A histidine on a helix of the target, a phage terminase small subunit of the P27 family, marks the place where two stretches of its chain come together to form the binding site. The binder is a nanobody of 115 residues. All structures and binding effects described here come from computation, and none has been measured in the laboratory.

Target sequence: MVKAPQYLRPETRRWWRQVVAEYDLEPHHLRLLTLAAEVWDRYQAARATLDELGLTYEYKGRPHARPEVAIERDSRLAFARLLRELALDVEAPAESRPPMIGGRRER

Starting nanobody: EVQLVESGGGLVQTGDSLRLSCAASGSLDGDPIFAWFRQAPGKQRELVARVSSMGVKRYADFAKVRFTISRDTAKQTVYLQMSSLRPEDTAVYYCAVEDGSTTYWGQGTQVTVSS

Residues are numbered sequentially along each chain, not by an antibody scheme. The histidine is His29, and the starting binder approaches it through CDR2, its second complementarity-determining loop. Binder Met54 hydrogen-bonds to it through the backbone and rests against target Glu85 and Leu86, while binder Val56 sits among target Tyr23, Leu25, His29 and Leu86. Binder Lys57 pairs backbones with target Asp24, and binder Arg58 forms a salt bridge with target Glu22. Target Ala87 meets binder Ile33 and Arg50. Each step mutates the running best, initially this design.

## Step 1: G55Y and Y59N

As a result of G55Y and Y59N, predicted affinity decreases. Both CDR2 residues originally only graze the target, Gly55 at Asp24 and His29, and Tyr59 at Glu22 and Asp24. The variant cannot be placed reliably, so its contacts are unknown. A tyrosine may crowd the loop where glycine fits, but either mutation could be responsible, and neither is kept.

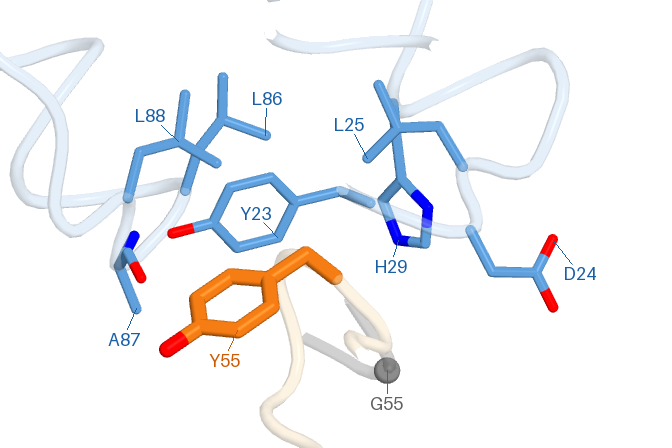
G55Y is laid onto the earlier pose near target Asp24 and His29, with the old side chain gray, the new one orange and target residues blue. In every panel, a dashed line is a polar contact in that particular model; a bond that most other predictions lack is treated as absent in the text.

## Step 2: V56L

Relative to the running best, V56L is predicted to reduce binding. Binder Val56 fits against target Tyr23, Leu25, His29 and Leu86, whereas the leucine variant has no dependable pose. Leucine is also hydrophobic but reaches farther, which suggests that shape matters in this pocket. Valine stays.

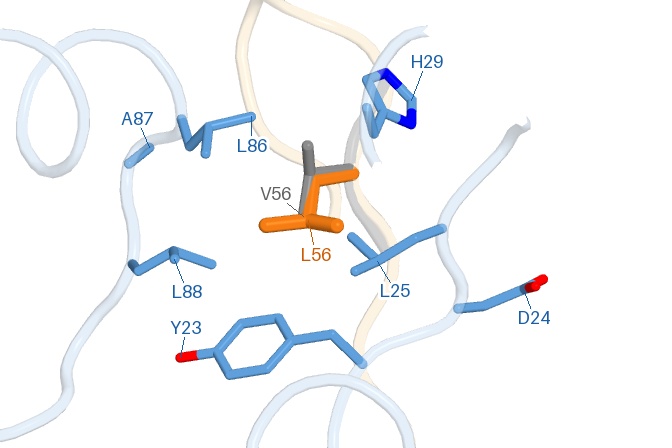
V56L is laid onto the earlier pose among target Tyr23, Leu25, His29 and Leu86.

## Step 3: V56H

After V56H, the binder is expected to hold the target more loosely than the running best does. No trustworthy arrangement replaces the valine's packing. Histidine is more polar than leucine, but both are larger than valine, so limited room is a plausible common cause. The mutation is discarded.

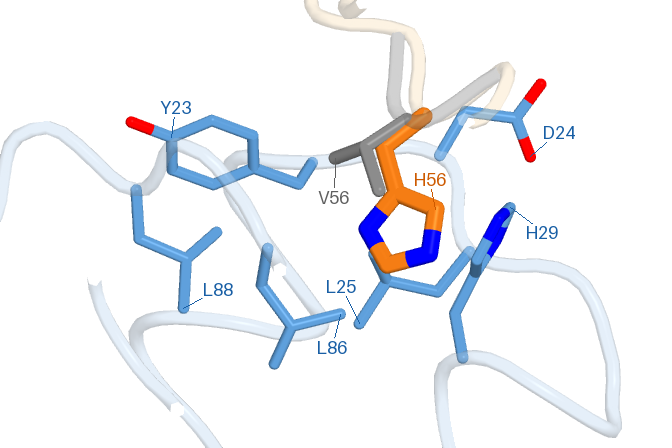
V56H is superimposed on the earlier pose among target Tyr23, Leu25, His29 and Leu86.

## Step 4: R58E

Once R58E is made, the modelled binder grips the target less tightly than the running best does. Binder Arg58 lies against target Glu22 and Tyr23 and pairs its charge with the former. Although the variant's placement is uncertain, a glutamate would presumably turn that attraction into repulsion. Arginine is retained.

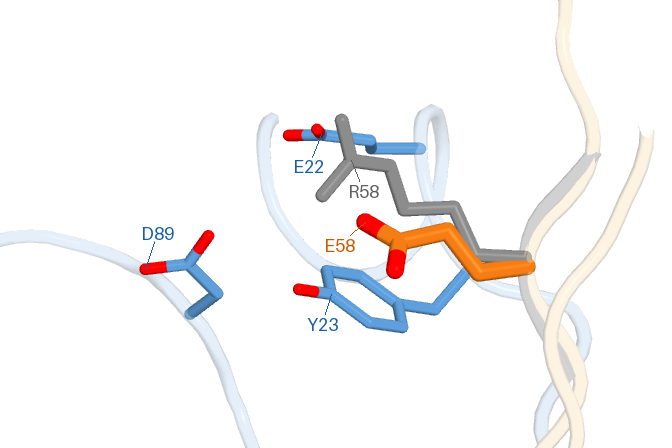
R58E is laid onto the earlier pose beside target Glu22, Tyr23 and Asp89.

## Step 5: R50S, S52A, R58Y and Y59H

With R50S, S52A, R58Y and Y59H together in CDR2, computed affinity falls. The set removes the side chains that bond to the backbone of target Ala87 (Arg50) and pair with target Glu22 (Arg58). Binder Ser52 and Tyr59 make only glancing contact beforehand. Losing the arginines is a reasonable explanation, but no reliable pose supports it and no mutation is isolated. The set is dropped.

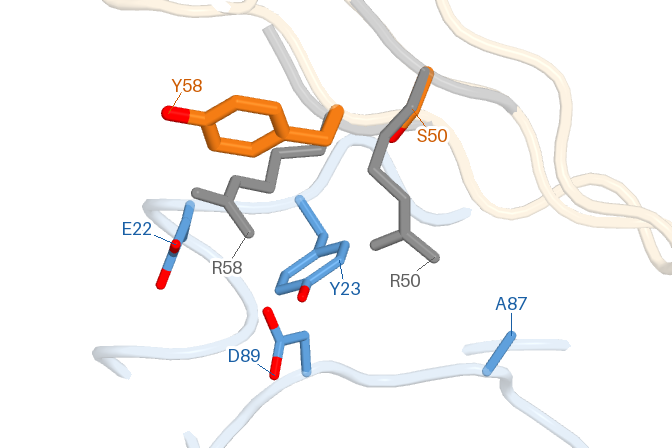
R58Y and R50S are laid onto the earlier pose with target Glu22, Tyr23, Ala87 and Asp89.

## Step 6: R50M and R58V

The predicted effect of R50M with R58V is to weaken binding relative to the running best. Neither hydrophobic side chain can reproduce the hydrogen bond to target Ala87 or the salt bridge to target Glu22, and the variant's position is unresolved. These polar links therefore seem useful, though their contributions cannot be separated here. Both arginines stay.

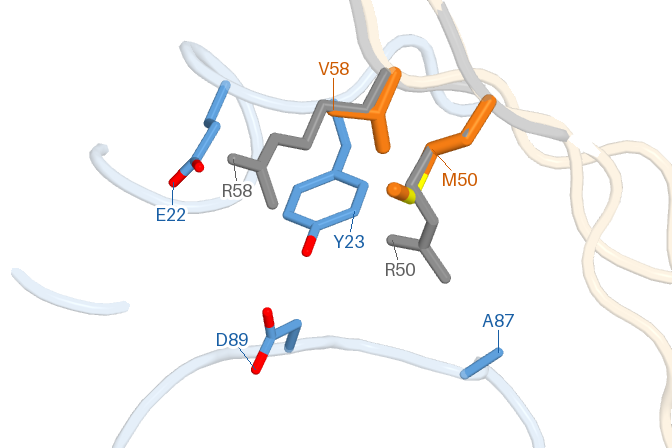
R58V and R50M are superimposed on the earlier pose with target Glu22, Tyr23 and Ala87.

## Step 7: R50I and V56W

After R50I and V56W, the computed hold on the target is looser than that of the running best. Isoleucine cannot make the arginine's bond to target Ala87, and tryptophan probably overfills the valine's space beside target Tyr23 and Leu25. Both ideas are inferences, since no credible pose emerges. The starting design remains the running best.

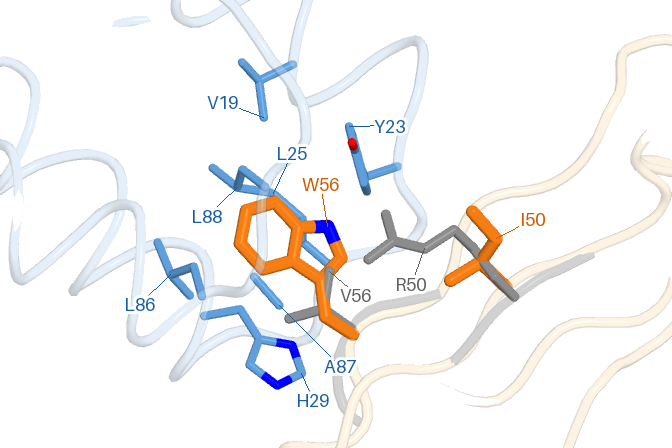
V56W and R50I are laid onto the earlier pose near target Tyr23, Leu25, His29 and Ala87.

## Step 8: D31V, M54L, E98F and G100P

Once D31V, M54L, E98F and G100P are made, the binder is predicted to grip the target more tightly than the running best does. In CDR3, Glu98 and Gly100 have no stable contact, whereas Phe98 lies against target Val90, Ala92 and Pro93, and Pro100 against target Arg84 and Val90. Binder Leu54 keeps the backbone bond to His29 and the packing on Glu85, but not that on Leu86. Position 31, in CDR1, has no persistent partner before or after.

The binder also shifts, bringing its Ile33 onto target Val90, its framework Phe37 onto target Pro93, and its Arg50 into a hydrogen bond with the Val90 backbone. Covering this nonpolar target loop plausibly explains the gain, although no single mutation can be credited. All four are carried forward.

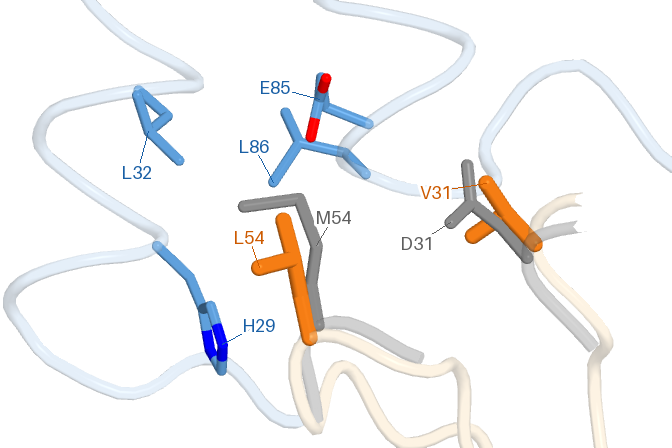
M54L and D31V are shown with the old binder laid onto the new pose, alongside target His29, Leu32, Glu85 and Leu86.

## Step 9: S52N, L54P, G55S and Y104Q

As a result of S52N, L54P, G55S and Y104Q, predicted affinity drops sharply. Beforehand, binder Leu54 bonds to target His29 and packs against Glu85, Ser52 and Gly55 brush the target, and Tyr104 in CDR3 makes no lasting contact. The variant cannot be positioned with confidence. Adding proline and removing the adjacent glycine may distort the backbone that meets His29. None of these mutations is kept.

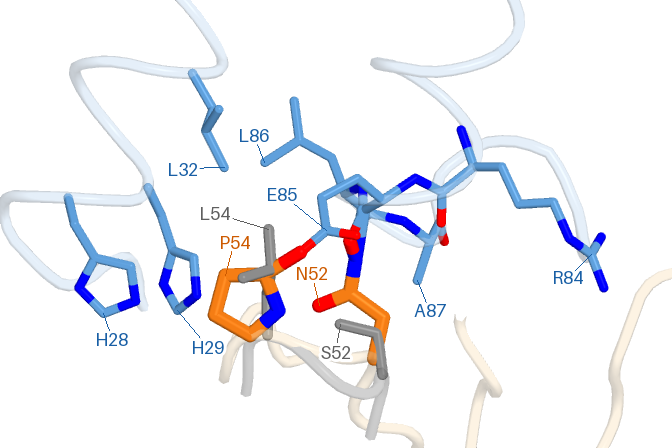
L54P and S52N are shown with target His29, Glu85, Leu86 and Ala87.

## Step 10: G55L

Compared with the running best, the G55L variant reduces modelled binding. Leucine, like glycine, only skims target His29, so the contacts do not explain the loss. Glycine may allow a backbone turn that other residues resist, which would also fit steps 1 and 9. Gly55 stays.

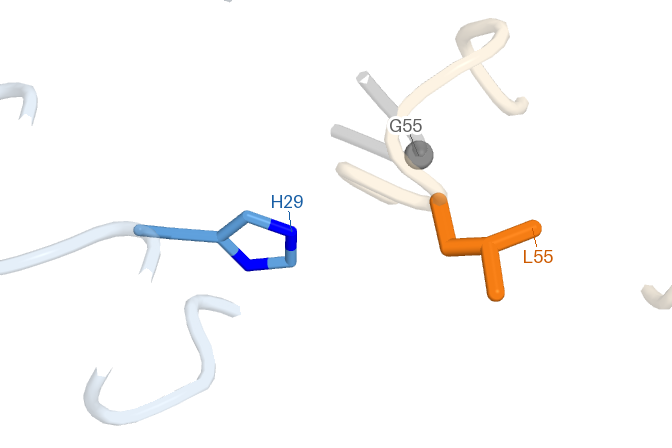
G55L is shown beside target His29.

## Step 11: S52A

After S52A, the binder is expected to hold the target more tightly than the running best does. Either residue just reaches target Ala87, leaving no evident cause in the contacts; shedding a poorly satisfied hydroxyl is one possibility. The mutation is carried forward. Its presence in the weaker variant of step 5 shows that a group's outcome need not apply to each member.

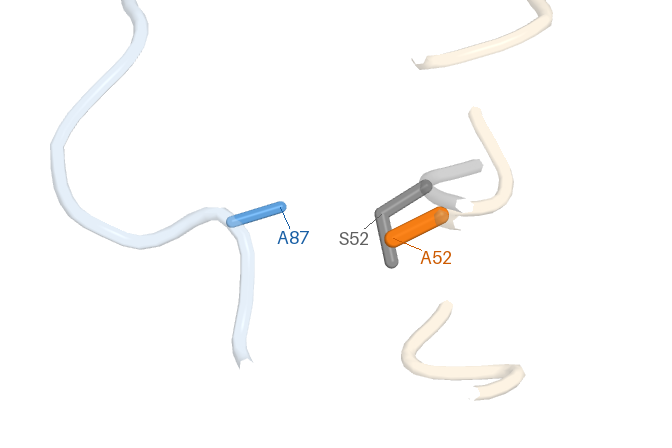
S52A is shown beside target Ala87.

## Step 12: V31E and F98R

Once V31E and F98R are made, the predicted grip is looser than that of the running best. Binder Val31 lightly touches target Arg84, whereas Glu31 brings a negative charge close to target Glu85. Arg98 gives up the phenylalanine's packing on target Val90, Ala92 and Pro93. The pose shifts, and binder Ile33 and Phe37 lose their packing on that loop too. Repulsion and lost nonpolar contact may both contribute, and the pair is discarded.

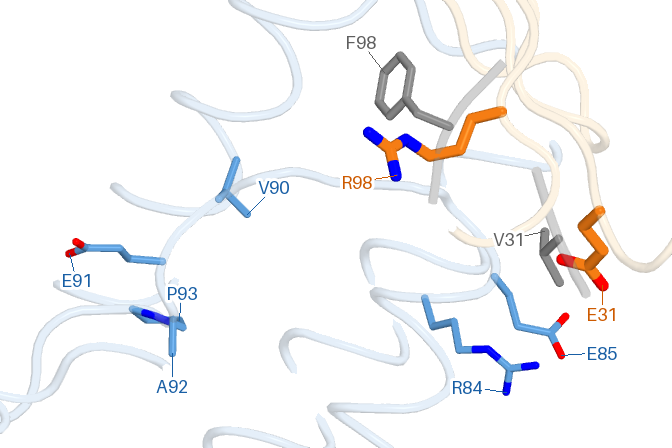
F98R and V31E are shown with target Arg84, Glu85, Val90, Ala92 and Pro93.

## Step 13: I33V and R58K

As a result of I33V and R58K, computed affinity increases. Binder Lys58 preserves the salt bridge with target Glu22 and the packing on Glu22 and Tyr23. In CDR1, Val33 only grazes target Ala87 and Val90, where isoleucine rests more fully. The retained charge probably explains why lysine is tolerated, but the contacts do not account for the gain. Both mutations join the running best.

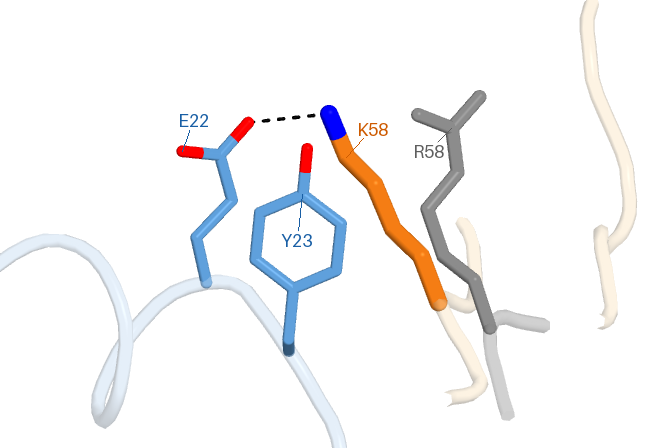
R58K is shown with target Glu22 and Tyr23.

## Step 14: K57M and D99E

The effect of K57M with D99E is a large predicted loss of binding relative to the running best. Binder Lys57 pairs backbones with target Asp24, and Asp99 in CDR3 brushes target Arg84 and Val90; the variant has no reliable pose. Methionine could in principle keep a backbone bond, and glutamate keeps the charge, so the cause is unclear. Neither is adopted.

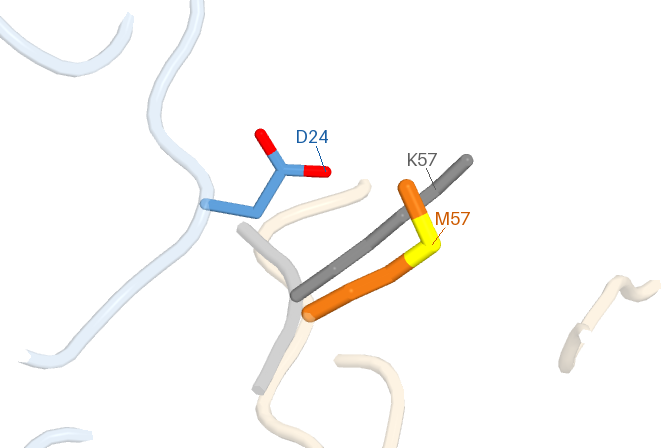
K57M is shown with target Asp24.

## Step 15: P32N

After P32N, the modelled binder holds the target more tightly than the running best does. Neither residue at this CDR1 position engages the target steadily, yet binder Val31 gains packing on target Arg84, and framework Arg45 on target Glu95. The effect appears indirect, perhaps because removing proline lets the loop settle differently. Asn32 is carried forward.

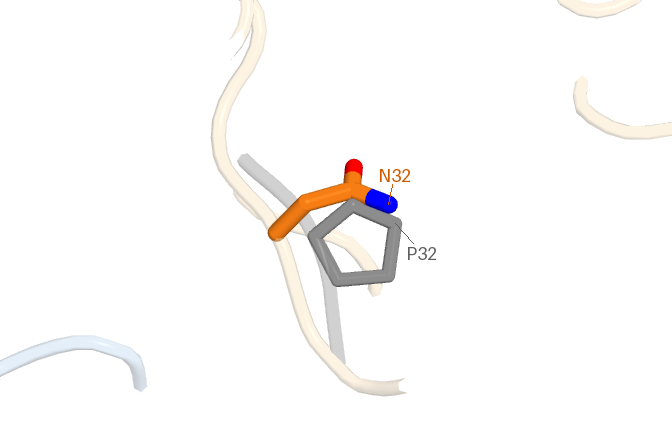
P32N is shown with no target residue close enough to be drawn.

## Step 16: V33F and T102Q

Once V33F and T102Q are made, the binder is predicted to grip far more loosely than the running best does. Phe33 keeps the valine's faint contact with target Ala87 but not with Val90, and CDR3 position 102 has no steady partner in either form. The binder shifts, and its Val31 loses a backbone bond to target Arg84 and packing on Arg84 and Glu85. The bulky ring may displace CDR1, though T102Q cannot be excluded. Both are discarded.

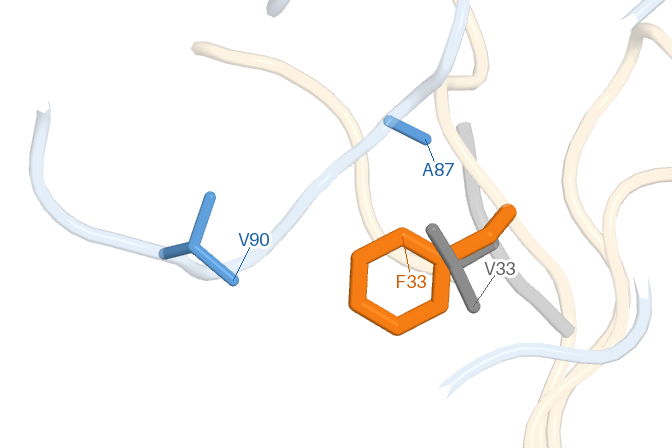
V33F is shown with target Ala87 and Val90.

## The resulting interface

The overall best is the design from step 15, carrying D31V, P32N, I33V, S52A, M54L, R58K, E98F and G100P. It is predicted to bind far better than the start, and its interface is modelled with confidence.

Final nanobody: EVQLVESGGGLVQTGDSLRLSCAASGSLDGVNVFAWFRQAPGKQRELVARVASLGVKKYADFAKVRFTISRDTAKQTVYLQMSSLRPEDTAVYYCAVFDPSTTYWGQGTQVTVSS

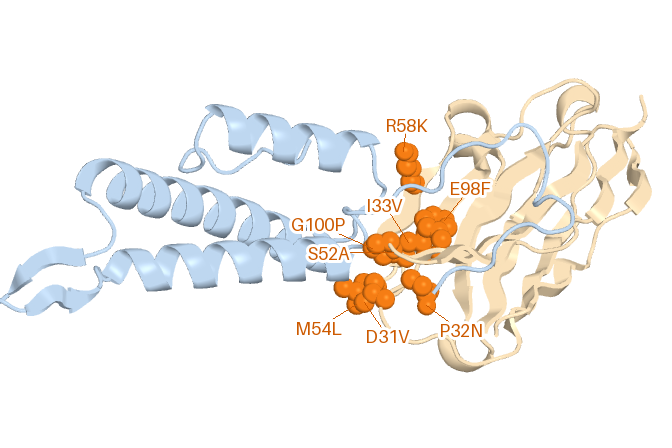
The whole final complex is shown with the target pale blue, the binder pale orange and side chains that differ from the start as orange spheres.

Around target His29, the predictions favor a compact CDR2, with alanine at 52, glycine at 55 and valine at 56, the last against target Tyr23 and Leu25. The backbones of binder Leu54 and Lys57 bond to target His29 and Asp24, respectively, and a positive side chain at 58 pairs with target Glu22.

Along the target's other stretch, they favor nonpolar packing: binder Val31 on Arg84 and Glu85, Pro100 on Arg84 and Val90, Phe98 on Val90 and Ala92, and Phe37 on Ala92. Binder Arg50 adds hydrogen bonds to the backbone of target Ala87 and Val90, and binder Arg45 a salt bridge to target Glu95. Asparagine is preferred to proline at binder position 32, despite making no steady contact.

Single mutations argue against larger residues at binder positions 55 and 56 and a negative charge at 58. Less certainly, because the mutations come in groups, the predictions also disfavor replacing Arg50 or Phe98, combining K57M with D99E, and placing an acid at 31, a bulky ring at 33 or proline at 54.